The binder, an antibody Fv, covers a patch of strands and neighboring loops on a bacterial cupin domain-containing protein. The strands mix charged and hydrophobic side chains, and one loop is rich in glycine. All structures and binding effects here are computed estimates, not measurements.

Target sequence: MKEITDGGYLELVSEFEVAGGGLVDPHSHPTHEFYYVTSGRGLMTIDGEEREIAQGDLVHIPPNLVHSLRPVSEHAPIHCFCFAVGLAGTNAVDYTNH

Starting binder: VH: QVHLQQSGAELMKPGASVKISCKATGYTLTDFFMEWVKQRPGHGLEWLGEINPKYGTAHYNEKFKGKATFTTDTSSNTAYMQLSSLTSEDSAVYYCSRMPLVTDKVYWGQGTSVTVSS VL: DIVMTQATPSIPVTPGESVSISCRSNKSLLNDNGNNALYWFLQRPGQSPRLLIFRASNRASGVPDRFSGSGSGTAFTLRISRVEAADVGIYFCLQDMQVPLTFGAGTKLELK

Predicted starting complex, target first:
Amino acid sequence: MKEITDGGYLELVSEFEVAGGGLVDPHSHPTHEFYYVTSGRGLMTIDGEEREIAQGDLVHIPPNLVHSLRPVSEHAPIHCFCFAVGLAGTNAVDYTNH
Amino acid sequence: QVHLQQSGAELMKPGASVKISCKATGYTLTDFFMEWVKQRPGHGLEWLGEINPKYGTAHYNEKFKGKATFTTDTSSNTAYMQLSSLTSEDSAVYYCSRMPLVTDKVYWGQGTSVTVSS
Amino acid sequence: DIVMTQATPSIPVTPGESVSISCRSNKSLLNDNGNNALYWFLQRPGQSPRLLIFRASNRASGVPDRFSGSGSGTAFTLRISRVEAADVGIYFCLQDMQVPLTFGAGTKLELK
Repeated sequence: MKEITDGGYLELVSEFEVAGGGLVDPHSHPTHEFYYVTSGRGLMTIDGEEREIAQGDLVHIPPNLVHSLRPVSEHAPIHCFCFAVGLAGTNAVDYTNH
Repeated sequence: QVHLQQSGAELMKPGASVKISCKATGYTLTDFFMEWVKQRPGHGLEWLGEINPKYGTAHYNEKFKGKATFTTDTSSNTAYMQLSSLTSEDSAVYYCSRMPLVTDKVYWGQGTSVTVSS
Repeated sequence: DIVMTQATPSIPVTPGESVSISCRSNKSLLNDNGNNALYWFLQRPGQSPRLLIFRASNRASGVPDRFSGSGSGTAFTLRISRVEAADVGIYFCLQDMQVPLTFGAGTKLELK
């Protein structure tokens, strides 16, 4: 199975939910990160630019841009499928190149 | 900087249709949902529904389904609401609003008066 | 639909008085995260509504601290201390706990 992923890899595959009044705190990391909104609505901030995101959106977070997310609705939390893409090569790209 | 500019007052006959515009400046229309609100004396404020301008998908208050239709033109950064089959009950002031209520950055258009007379 | 009730349609005031405006809902507006989906707006004569209070008790930017919101669940109060002439208008509550969004009928604040 390592051979299947050696040409490039997913660094992170996760699901998360932000309940009303919650916040994904502003932060950054050196990967391409993607949020696919599976339900709800949120206010997404990337590099200081705000926009609403909603079910069906695929949000691209470029490397090293500060980003945060909070639900816009008290009745619908936001739920996302999330993944990050590391650059081609071995597992060392994620931790030895930081 | 964010501003919502609505079209002017309309004097209409029963049975006609009217289309109200809401031009956004200071932000990209597709970045936020747009809400529509009706105000009549004695009936207060009524939420008509909302549209996601990115996909053109609208959610209507069931009470106004079939009466109001929301559209957008992203090239002109403008939202529209059409009212069909006008009656005297449609005489009101109509507002567009950008209301992500998680923040205090809430913006309303100046309102558009629609008068339906026999 | 969530029904929002503002039982008092009009309150006459003299500048310098304090006043309380009530809003009740027929269903709880308290969400699982402990926030109340209750908002207060002021509409001055001839103007569009302006947000005063969000999530029951948080003042919007530029709103004087003589405005305060309180309450939870199904009963909410907007308090205005030291009322000024500029405070006249209609005060609406709005719920965002459930679609359709619904407003109270409003409470008009008038000078005596």

Numbering is sequential along each chain, rather than following an antibody scheme. The starting binder is the first running best.

Does heavy-chain F32Y give better predicted affinity than the running best has?

Prediction: No, poorer affinity. In CDR-H1, F32 packs against the target's E50, R51 and E52. Tyrosine hydrogen-bonds to E50 and rests against L43 and E52. Heavy-chain E35 gains a salt bridge to target R41, but those from heavy-chain D31 to target R51 and heavy-chain K105 to target E50 disappear. The added hydroxyl may unsettle the surrounding contacts.

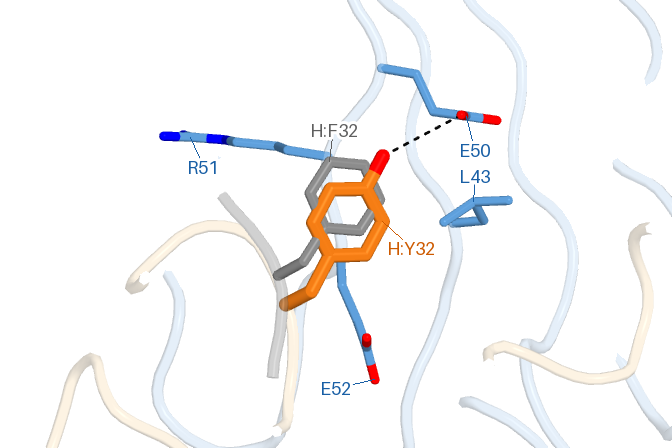
Heavy-chain F32Y beside target L43, E50, R51 and E52, with the old side chain gray, the new one orange and target residues blue. Dashes in these pictures mark polar contacts in a single prediction; the text follows the consensus of the predictions, so the two can differ.

What is the expected affinity change for the heavy-chain F33L variant?

Prediction: A large decrease. F33, also in CDR-H1, lies against target R41, E52 and A54, and its backbone hydrogen-bonds to E52. With leucine, the binder cannot be placed reliably. A broad, flat ring probably supports this patch better than a smaller, branched side chain.

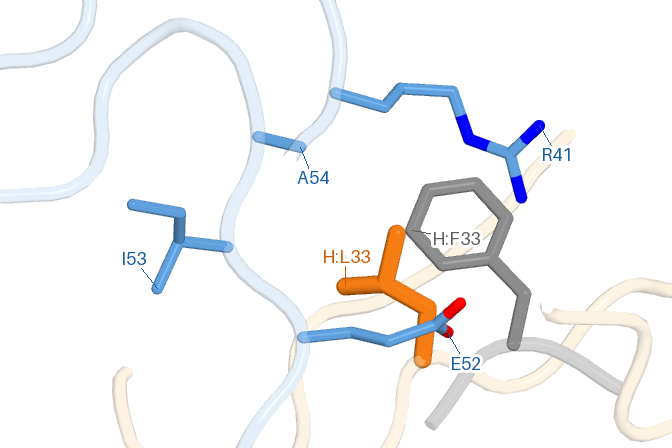
Heavy-chain F33L with target R41, E52, I53 and A54.

Is the heavy-chain D31H variant predicted to bind better, worse or the same as the running best?

Prediction: Better. D31 in CDR-H1 forms a salt bridge with target R51. Histidine replaces it with a hydrogen bond, still packs against R51 and keeps the backbone hydrogen bond to target E52. Its ring may suit the arginine's flat end, so a negative charge seems unnecessary. D31H joins the running best.

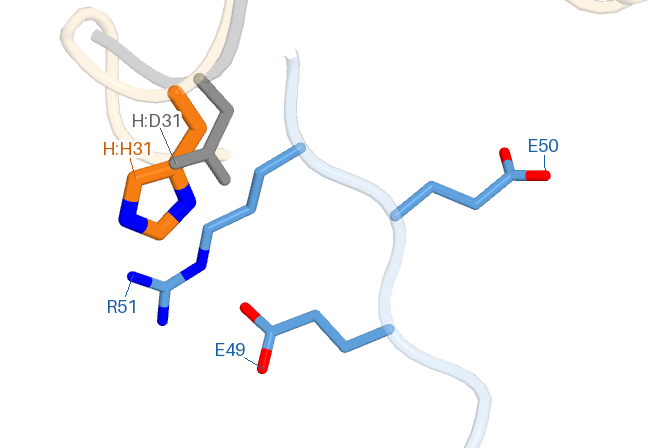
Heavy-chain D31H with target E49, E50 and R51.

Is the heavy-chain V102Y variant modelled to bind more tightly than the running best?

Prediction: No, less tightly. V102 in CDR-H3 nestles against target L43, R70 and V72. Tyrosine instead lies along target P71 to E74, hydrogen-bonding to E74 and, backbone to backbone, to V72. Heavy-chain T103 leaves target L43, and light-chain R55 loses its salt bridge to E74. The bulky ring seems to displace more useful contacts than it makes.

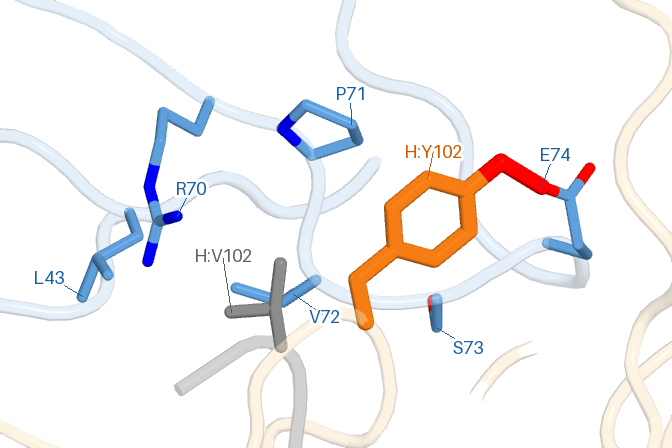
Heavy-chain V102Y with target L43, R70 and P71 to E74.

With H31 now beside it, does heavy-chain F32Y give better predicted affinity than the running best has?

Prediction: No, much poorer affinity. Tyrosine hydrogen-bonds to the side chain and backbone of target E50 but again gives up phenylalanine's packing against R51. Heavy-chain T103 also loses target L43, and light-chain N31 stops packing against target E74. In both backgrounds, hydrogen bonding appears a poor trade for the fit of the plain ring.

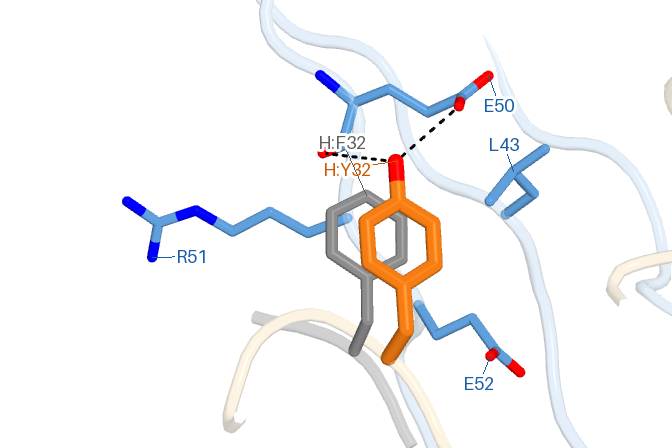
Heavy-chain F32Y with target L43, E50, R51 and E52.

What is the expected affinity change for the variant combining heavy-chain F32L and P100N?

Prediction: A large decrease. F32 covers target E50 to E52, and P100 in CDR-H3 touches E52. With both replaced, no dependable binding arrangement emerges. Losing the aromatic ring or putting a polar group in proline's place could be responsible, and the pair cannot be separated here.

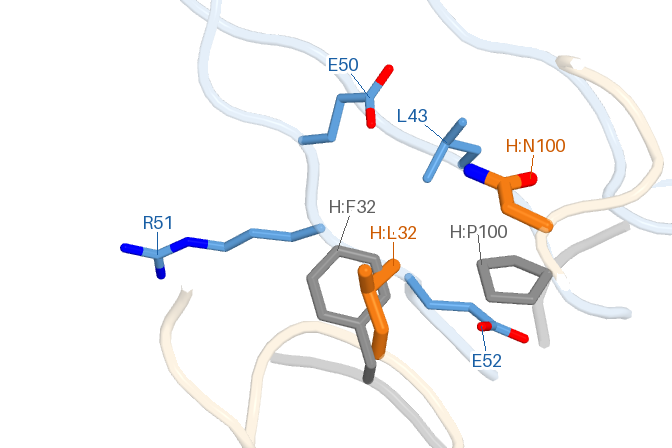
Heavy-chain F32L and P100N with target L43, E50, R51 and E52.

Is the heavy-chain P100I variant predicted to bind better, worse or the same as the running best?

Prediction: Better. Proline rests against target E52, whereas isoleucine reaches L43, a natural hydrophobic partner. Heavy-chain V102 shifts from target L43 and R70 toward S73 and E74, and heavy-chain T103 also leaves L43. Isoleucine plausibly takes over covering the leucine while its neighbors rearrange. P100I is carried forward.

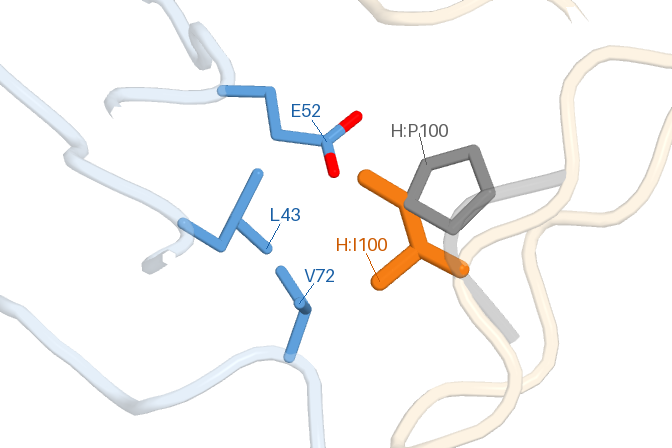
Heavy-chain P100I with target L43, E52 and V72.

Is the light-chain Q98N variant modelled to bind more tightly than the running best?

Prediction: No, about as tightly. Q98 in CDR-L3 has no consistent contact, and the shorter asparagine only grazes target H75. A hydrogen bond from light-chain N35 to target E74 disappears at little apparent cost. Q98 stays.

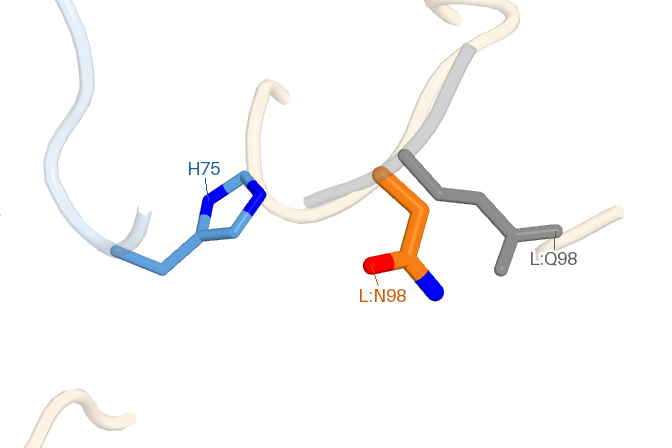
Light-chain Q98N with target H75.

Does heavy-chain F32N together with light-chain M97Q give better predicted affinity than the running best has?

Prediction: No, much poorer affinity. F32 now packs against target E50 and R51, while asparagine meets only E52. In CDR-L3, M97 packs against target H75, and glutamine makes a backbone hydrogen bond there instead. Heavy-chain Y55 also stops packing against target D57. Both mutations make a nonpolar side chain polar, and either could account for the drop.

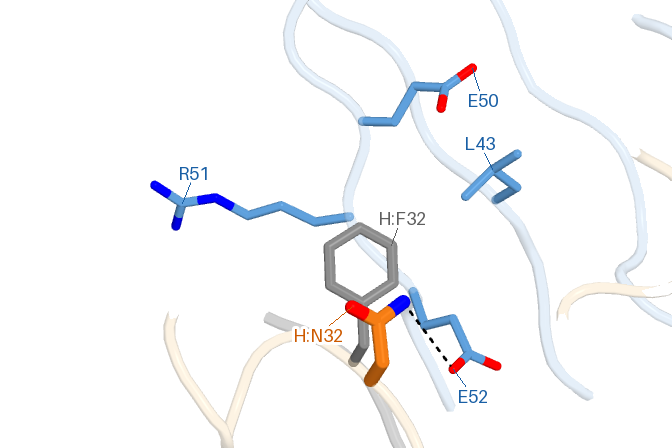
Heavy-chain F32N with target L43, E50, R51 and E52.

What is the expected affinity change for the light-chain N33S variant?

Prediction: None to speak of. N33 in CDR-L1 hydrogen-bonds to the backbone of target G20. Serine preserves that bond and touches G21, so either small polar side chain seems adequate against this loop. The running best keeps N33.

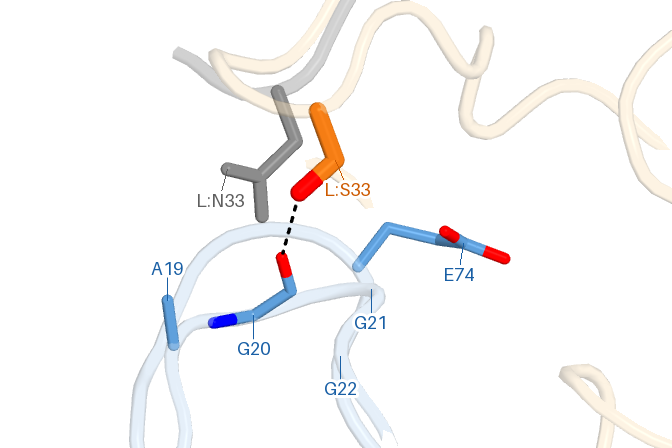
Light-chain N33S with target A19 to G22 and E74.

Is the variant combining light-chain N33K and V99G predicted to bind better, worse or the same as the running best?

Prediction: Better. Lysine gives up the hydrogen bond to target G20 and lies along G21 and G22, where the lack of side chains may leave room for it. Light-chain N35 loses its hydrogen bond to target E74. Neither valine nor glycine at 99 in CDR-L3 makes lasting contact, though glycine could alter the loop's shape. Neither mutation can be credited alone, and both enter the running best.

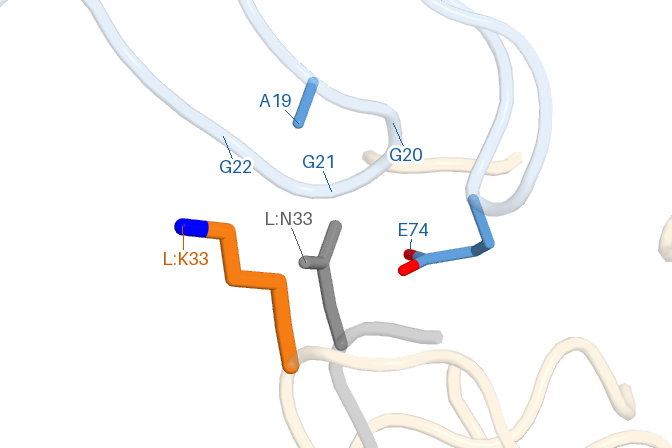
Light-chain N33K with target A19 to G22 and E74.

With G99 next to it, is light-chain Q98N modelled to bind more tightly than the running best?

Prediction: No, about as tightly. Neither amide engages the target consistently, which probably explains why the difference in length matters so little. Q98 is retained.

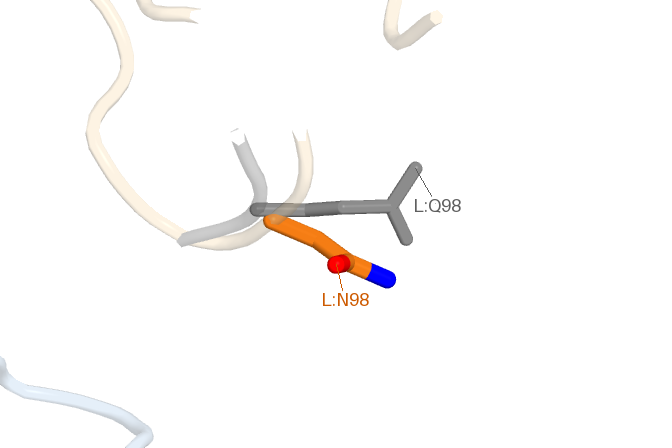
Light-chain Q98N, with no target residue near enough to draw.

Does heavy-chain Y55R give better predicted affinity than the running best has?

Prediction: No, about equal affinity. Y55 in CDR-H2 packs against target D57 and hydrogen-bonds to it. Arginine forms a salt bridge with D57 and hydrogen-bonds to the backbone of target Q55 and G56. These new contacts do not explain the tie, though heavy-chain K54 already pairs with D57 and may make another positive charge redundant. Y55 stays.

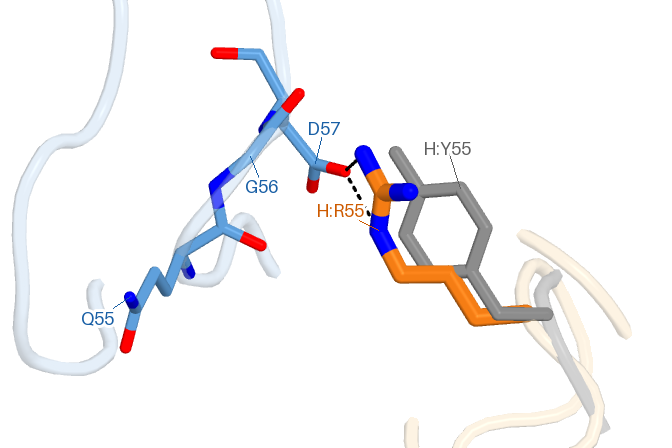
Heavy-chain Y55R with target Q55, G56 and D57.

What is the expected affinity change for the light-chain N35Y variant?

Prediction: Essentially none. N35 in CDR-L1 only brushes target G21 and E74. Tyrosine settles against G21, and light-chain Y39 gains a hydrogen bond to E74, while heavy-chain V102 loses target S73. These small shifts may cancel, and the mutation is not kept.

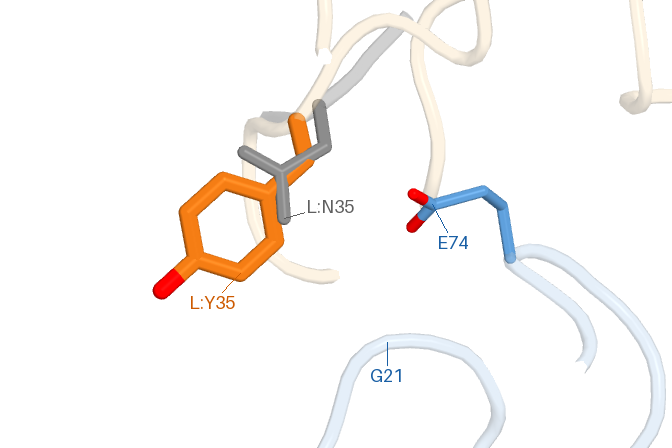
Light-chain N35Y with target G21 and E74.

Is the light-chain N35L variant predicted to bind better, worse or the same as the running best?

Prediction: About the same. Leucine likewise turns a glancing contact into packing against target G21. Light-chain Y39 gains a hydrogen bond to target E74 as light-chain N31 loses one. Position 35 seems peripheral enough to accept amide, aromatic or aliphatic side chains, and N35 remains.

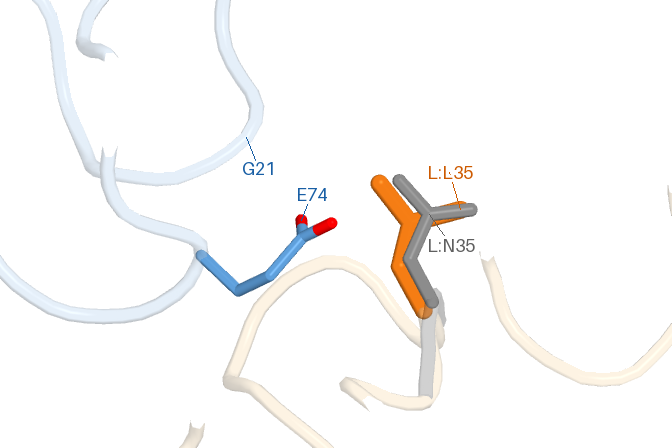
Light-chain N35L with target G21 and E74.

The best design overall carries heavy-chain D31H and P100I with light-chain N33K and V99G. It has a confidently modelled interface and is predicted to bind far better than the starting binder.

Final binder: VH: QVHLQQSGAELMKPGASVKISCKATGYTLTHFFMEWVKQRPGHGLEWLGEINPKYGTAHYNEKFKGKATFTTDTSSNTAYMQLSSLTSEDSAVYYCSRMILVTDKVYWGQGTSVTVSS VL: DIVMTQATPSIPVTPGESVSISCRSNKSLLNDKGNNALYWFLQRPGQSPRLLIFRASNRASGVPDRFSGSGSGTAFTLRISRVEAADVGIYFCLQDMQGPLTFGAGTKLELK

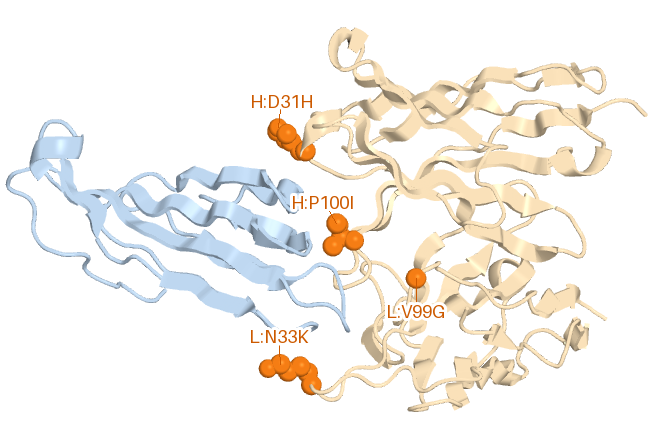
The final complex, with the target pale blue, the binder pale orange and side chains that differ from the start as orange spheres.

Against the target's strands, the predictions favor phenylalanine at heavy-chain 32 and 33, covering target R41, E50 to E52 and A54, with histidine at heavy-chain 31 beside target R51. They favor compact hydrophobic side chains in CDR-H3: isoleucine at 100 for target L43 and V72, and valine at 102 along target V72 to E74. Light-chain K33 against the glycine-rich loop is favored together with G99.

Heavy-chain E50, K54 and K105 complement target R41, D57 and E50 respectively, while light-chain N31 and R55 hold target E74, though none was mutated directly. Heavy-chain 55 accepts tyrosine or arginine, and light-chain 35 and 98 tolerate the changes tried. The predictions argue against replacing either CDR-H1 phenylalanine, putting a bulky ring at heavy-chain 102, or gaining hydrogen bonds at the expense of established packing at these positions.